Side-chain replacements in a minibinder against a MIP18 family-like protein

The target was a bacterial MIP18 family-like domain-containing protein: MAEPLVTEEDIREALMDVIDPELGFNIVDLGLVYGITVEDGRVEIVMTTTTPGCPATHYLQEGTRERARAVPGVKDVDVTVVWSPPWTPDMMSDRAKRFFGLLEG

The starting design was an 89-residue minibinder with four helices: RSEMERLYERQFRRMKEAGFPEELIEIHKEYKRRFLRLIERDGPSPRGIREQKRIYEDMERRLRREAERKYEDAEPIMREYRRLLLAAQ

Folding the sequences together gives this model.
């Protein structure tokens, strides 16, 4: 069984550079990345936006694709935007929740 | 006119309606305009993504500095700002 040159973790870390232009925080901590699959340098990302039909959807989809494509070892990237399940603030990481005032401390 | 421009105009309006301080609204507007220009020139390229991150980090610092200048405790003001962004979803 061959190990991939690039991992899901590598992709997830890189996607922390992608900022939601409406909220001004990275899409990973916002909980907008629903799934990452990596196989033989082929990356599939399933993501959402905070609201269906968000004006920034195309920018985020393309930005996610371009950032993932820049990770060494990545050959192809496919990014799918979905709105089911709908995003909720509960999907944010603790870091994001504290930033937005949803957690004390 | 772009879809993102209309999004930001709605944000400005909601902040005004909530009574958020005008000086901070103006900083928010200035940085959103900088971001729009970046998108138009560089799009979502790797360079554009790095510059966007820098713009938002700089905006946060600038907002905090202005809040600190006008208020004894900036944290409630920054929390309200972020709440207004989140509530606009």
């Amino acid at each position: 069984m061959a190990e991939p040159l690039v991992t899901e973790e590598d992709i997830r870390e890189a996607l922390m550079d992608v900022i939601d232009p409406e909220l001004g925080f990275n899409i990973v901590d916002l909980g907008l990345v629903y799934g990452i699959t990596v196989e033989d340098g082929r990356v599939e990302i399933v993501m959402t936006t905070t609201t269906p039909g968000c004006p920034a959807t195309h920018y985020l989809q393309e930005g996610t694709r371009e950032r993932a494509r820049a990770v060494p070892g990545v050959k192809d990237v496919d990014v799918t935007v979905v709105w089911s399940p709908p995003w909720t603030p509960d999907m944010m990481s603790d870091r994001a929740k504290r930033f937005f005032g949803l957690l004390e401390g | 006119r772009s879809e993102m421009e209309r999004l930001y105009e709605r944000q400005f309006r909601r902040m005004k309606e909530a009574g958020f301080p005008e000086e901070l609204i103006e900083i928010h507007k200035e940085y959103k305009r900088r971001f729009l220009r970046l998108i138009e020139r560089d799009g979502p390229s790797p360079r554009g993504i790095r510059e966007q991150k820098r713009i938002y980090e700089d905006m946060e610092r600038r907002l905090r500095r202005e809040a600190e200048r006008k208020y004894e405790d900036a944290e409630p003001i920054m929390r309200e700002y972020r709440r207004l962004l989140l509530a606009a979803q």

The site centred on the target loop from I19 to G24, whose backbone formed hydrogen bonds with binder residues Y8, Q11, K32, Q52 and Y56. On one flank, the binder's second and third helices met the target helix bearing Y59. On the other, its fourth helix lay against target L23, F99, F100 and L102.

All structures and binding effects described here were computed, not measured. Each mutant was made from and compared with the template, meaning the best design up to that point.

Y8I, in the first helix, gave a predicted loss. The tyrosine had hydrogen-bonded to the backbone of target P21, whereas isoleucine, with no hydroxyl, found no stable contact. Binder F35 also came away from target Y59.

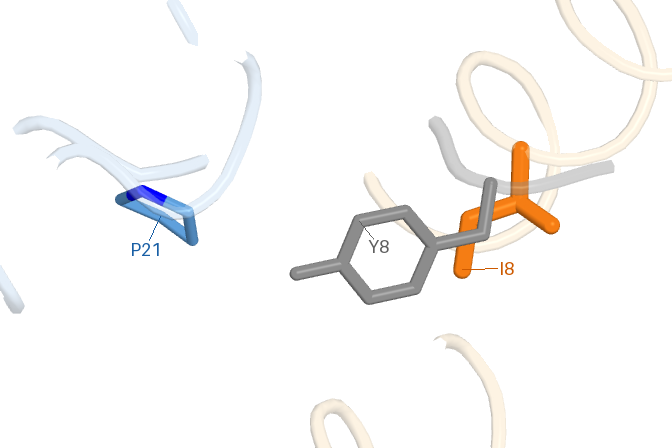
Y8I beside target P21, with the old side chain in gray, the new one in orange and the target in blue. Each close-up shows one of several predicted models, with close polar atoms joined by dashes; a bond that most other predictions lack is treated as absent in the text.

With R82G, in the fourth helix, computed binding went up, and this mutant became the template. Arginine had rested on target F99 and F100 and bonded to the F99 backbone, while glycine only grazed them. However, binder R79 now reached target G101, binder L85 met target F100, and binder K53 packed against target D17. Removing a bulky side chain may have let its neighbours settle closer.

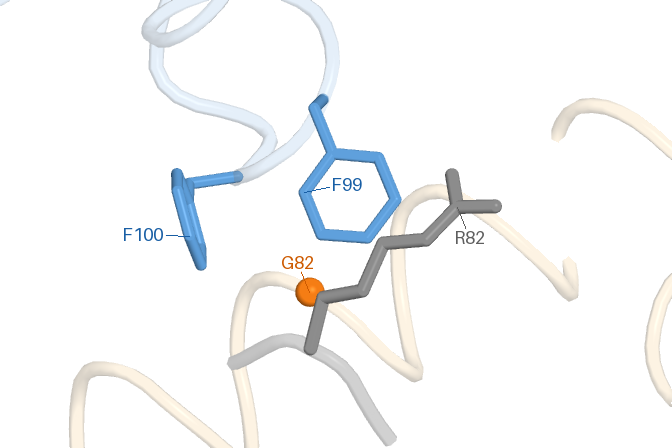
R82G with target F99 and F100.

Combining I49Y in the third helix with G82Y brought a large predicted loss. Y49 exchanged target D17 and R67 for V18, I19 and Y59, Y82 lay against target F99 and F100, and binder K32 lost its bond to the target P21 backbone. Either ring could have disturbed the fit.

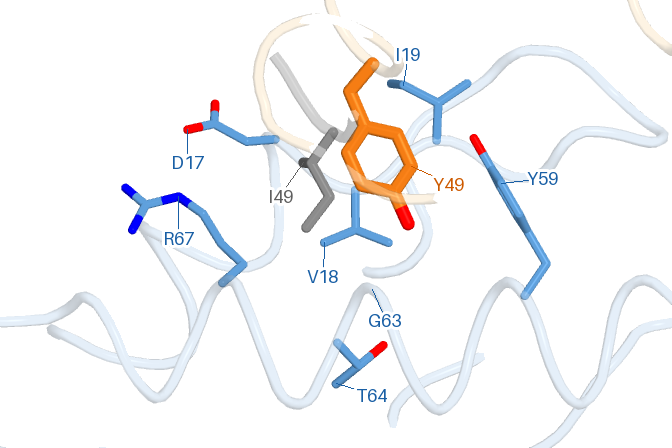
I49Y among target D17, V18, I19, Y59, G63 and R67.

E60N, in the third helix, left computed binding about level and was not kept. Glutamate had only brushed target F99, and asparagine did little more at target G24 and F99, so the charge seemed dispensable.

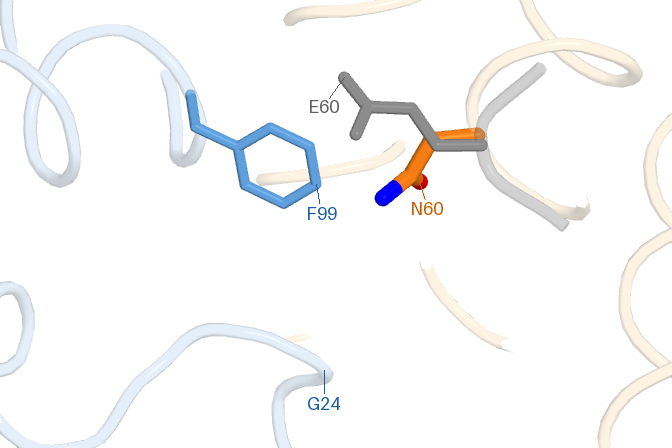
E60N near target G24 and F99.

The loop replacements P44M and Q89R together ranked about the same as the template, which stayed. Methionine preserved the contacts with target Y59 and E62 and added G63. Arginine moved onto target W87, giving up glutamine's hydrogen bonds to target E22 and T50. Gains and losses may have cancelled.

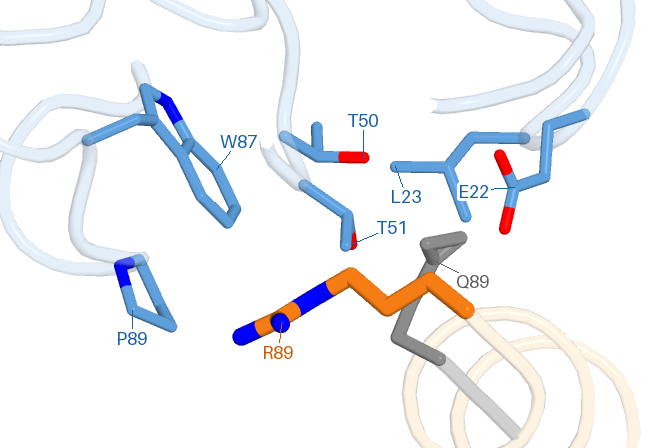
Q89R with target E22, L23, T50 and W87.

Computed binding went down sharply with G48A in the third helix and L86E in the fourth. The mutant could not be placed reliably on the target, so only the old contacts offered a clue. G48 had been just within reach of target Y59, and L86 had nestled among target L23, F100 and L102. Burying a carboxylate in that hydrophobic patch would probably be costly, although the alanine could also have contributed.

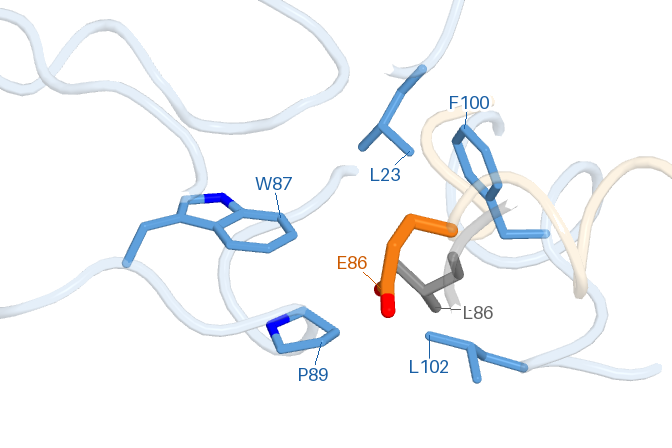
L86E laid onto the earlier design's pose, beside target L23, F100 and L102.

R79Y, in the fourth helix, ranked worse. Tyrosine lay against target G101 just as arginine had, so the contacts did not explain the drop.

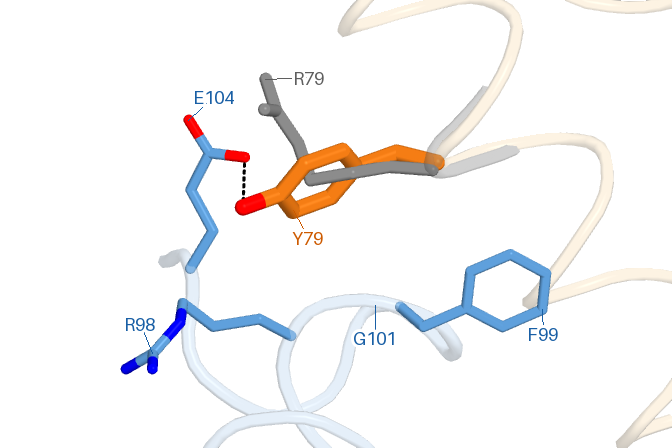
R79Y with target R98, F99, G101 and E104.

Y8M made no appreciable predicted difference and was set aside. Methionine lost the backbone bond to target P21 and only skimmed that residue, but binder K32 gained a bond to the target E22 backbone and binder L85 reached target L23. The missing hydroxyl was therefore unlikely to be the whole explanation for Y8I.

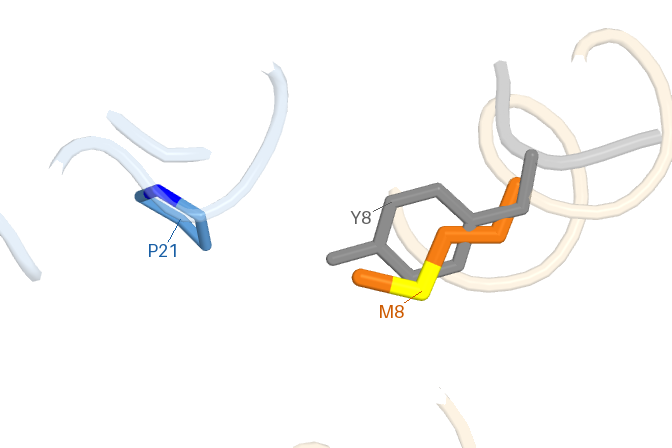
Y8M beside target P21.

Pairing F35L in the second helix with M78R in the fourth left the ranking essentially unchanged, and the template stood. Leucine lost the ring's contacts with target P21 and Y59. Arginine hydrogen-bonded to the backbone of target R98 and F99, where methionine had hardly engaged, so one flank perhaps compensated for the other.

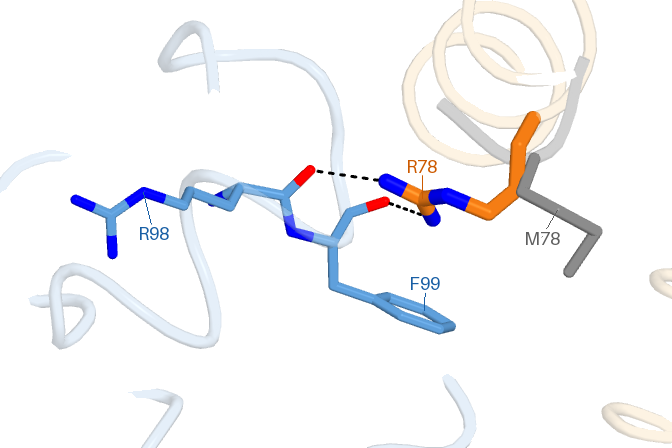
M78R with target R98 and F99.

For R79L, computed binding went down. Arginine's packing against target G101 gave way to glancing contacts with target R98, F99 and G101. Taken with R79Y, this suggested a preference for a long, positively charged side chain here.

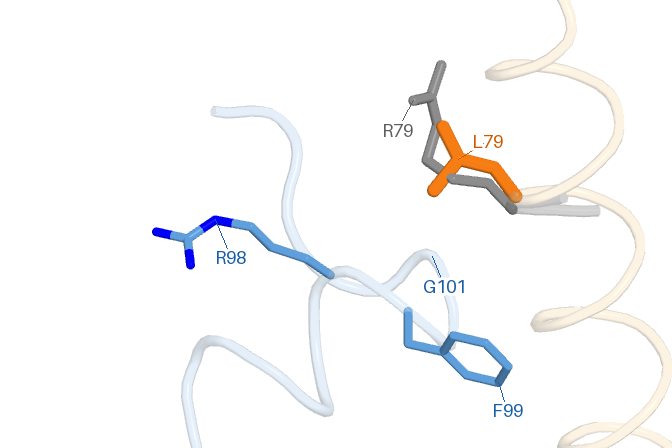
R79L near target R98, F99 and G101.

P46L, at the start of the third helix, produced a predicted gain and joined R82G in the template. Proline had scarcely reached target E66, whereas leucine lay against R67 and A70 on the target helix. Binder I49 shifted from target R67 toward V18 and Y59. The added nonpolar packing plausibly outweighed a new, close approach between the positive charges of binder R50 and target R67.

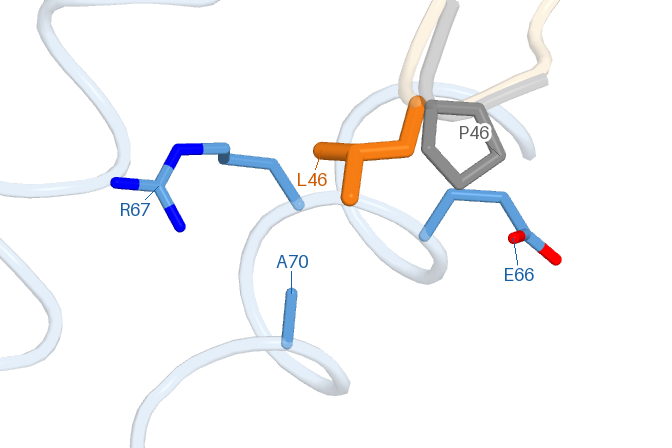
P46L with target E66, R67 and A70.

I49Y on its own ranked far worse. Isoleucine had fitted against target V18, Y59 and G63. Tyrosine instead contacted target D17 and R67, hydrogen-bonding to the latter, and binder K53 lost touch with target I19. The ring was probably too large for the space, and a new hydrogen bond did not make up for it.

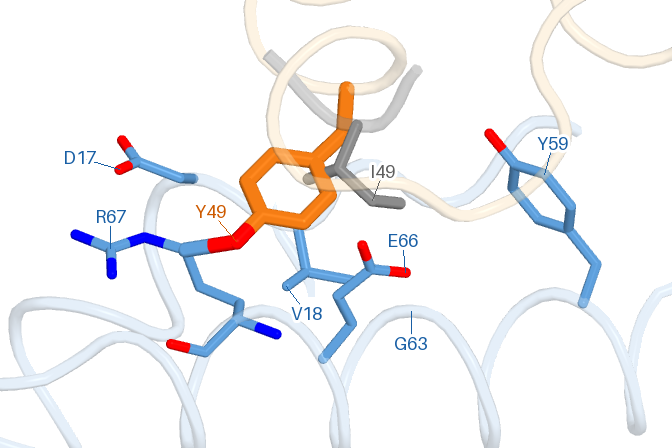
I49Y among target D17, V18, Y59, G63 and R67.

Computed binding held steady with M4L in the first helix and Y81L in the fourth, and neither was carried forward. L4 kept target P21 but traded P55 and A56 for E22. L81 lost tyrosine's contact with target F99, perhaps offset by binder E60 meeting that ring and binder R83 forming a backbone hydrogen bond with target F100.

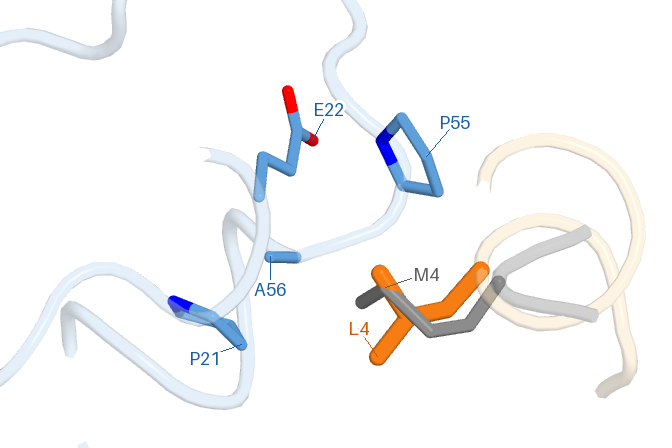
M4L with target P21, E22, P55 and A56.

P44D, in the loop before the third helix, led to a predicted loss. Proline had rested against target Y59 and E62. Aspartate lost the aromatic contact and put its negative charge beside that of E62, making repulsion a likely cause. The uncharged methionine had been tolerated here in a double mutant.

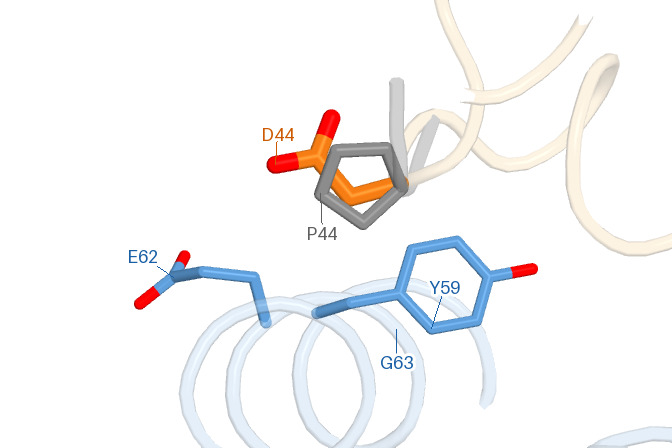
P44D near target Y59, E62 and G63.

The mutant carrying K53R in the third helix and R83V in the fourth ranked worse. R53 preserved lysine's salt bridge to target D17 and its packing with target I19, while the short valine loosened the contact with target G101. That pointed toward position 83, although neither replacement was tested alone.

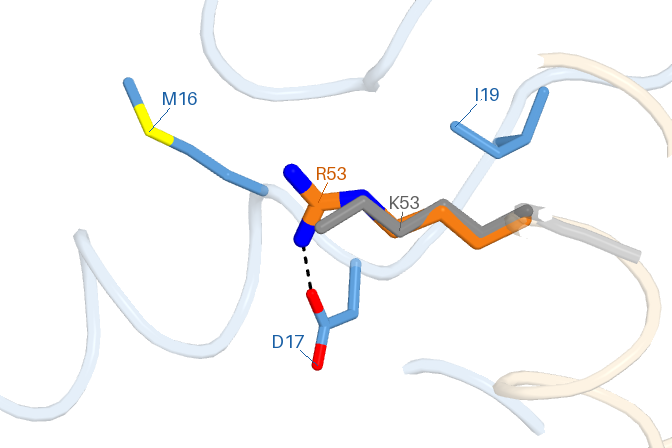
K53R with target M16, D17 and I19.

L46H together with I49Y sent computed binding down. Histidine kept target A70 but lost R67, and tyrosine again left target V18, Y59 and G63 for D17 and R67. The drop was smaller than with I49Y alone, possibly because binder R50 no longer sat close to target R67.

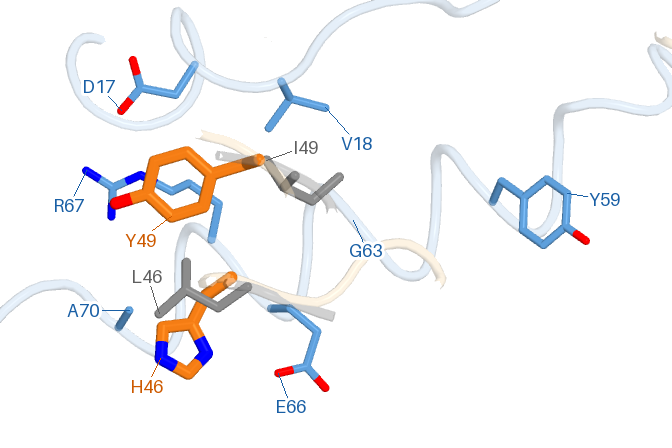
L46H and I49Y with target D17, V18, Y59, G63, R67 and A70.

L7R in the first helix, combined with Q52L in the third, gave a predicted gain, and both were kept. Where L7 had simply touched target E22, arginine formed a salt bridge with it and also reached target P55. L52 stayed against target Y59 without glutamine's hydrogen bond. Binder Y8 and I39 gained packing against target P21, and binder K32 bonded to the target E22 backbone. Charge pairing and a more hydrophobic partner for Y59 could both have helped, but their shares could not be separated.

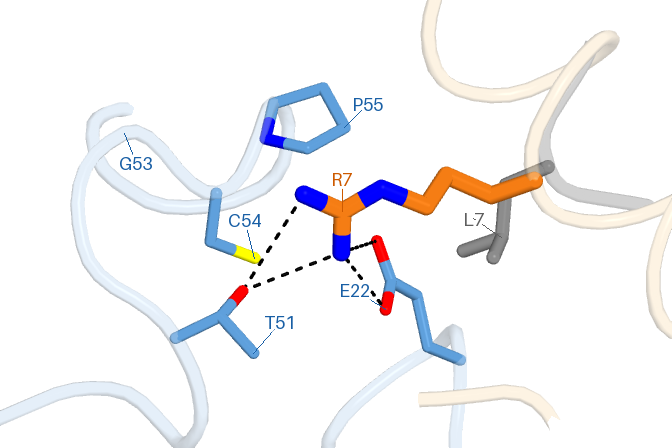
L7R with target E22, T51, C54 and P55.

The best design overall carried L7R, P46L, Q52L and R82G. It ranked far better than the start, and its interface was predicted with confidence: RSEMERRYERQFRRMKEAGFPEELIEIHKEYKRRFLRLIERDGPSLRGIRELKRIYEDMERRLRREAERKYEDAEPIMREYGRLLLAAQ

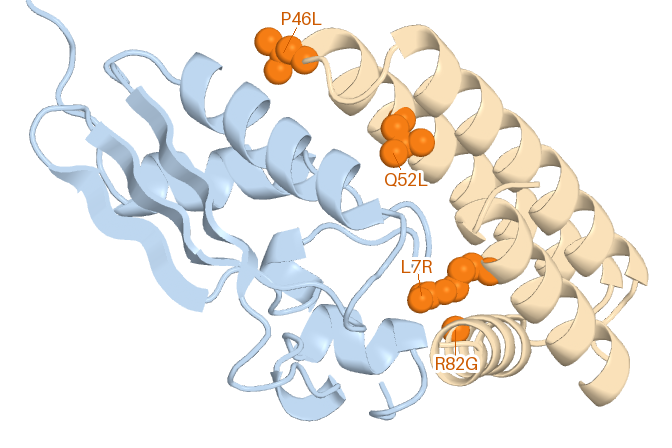
The whole final complex, with the target in pale blue, the binder in pale orange and the side chains that differ from the start as orange spheres.

The predictions favored a binder that offered hydrogen bonds to the target's P21 to G24 backbone, here through Y8, Q11, K32 and Y56, with positive side chains at binder positions 7 and 53 to meet target E22 and D17. Along the target helix from Y59 to A70, they favored aliphatic residues: leucine at 46, isoleucine at 49 and leucine at 52, the last supported only alongside R7. On the other flank, the preferred binder had glycine at 82, arginines at 79 and 83 beside target G101, and leucine at 86 against target F100 and L102.

The replacements to avoid, judging from single mutants, were tyrosine at 49, aspartate at 44, isoleucine at 8, and tyrosine or leucine at 79. Double mutants argued, less directly, against a negative charge at 86 and a short side chain at 83.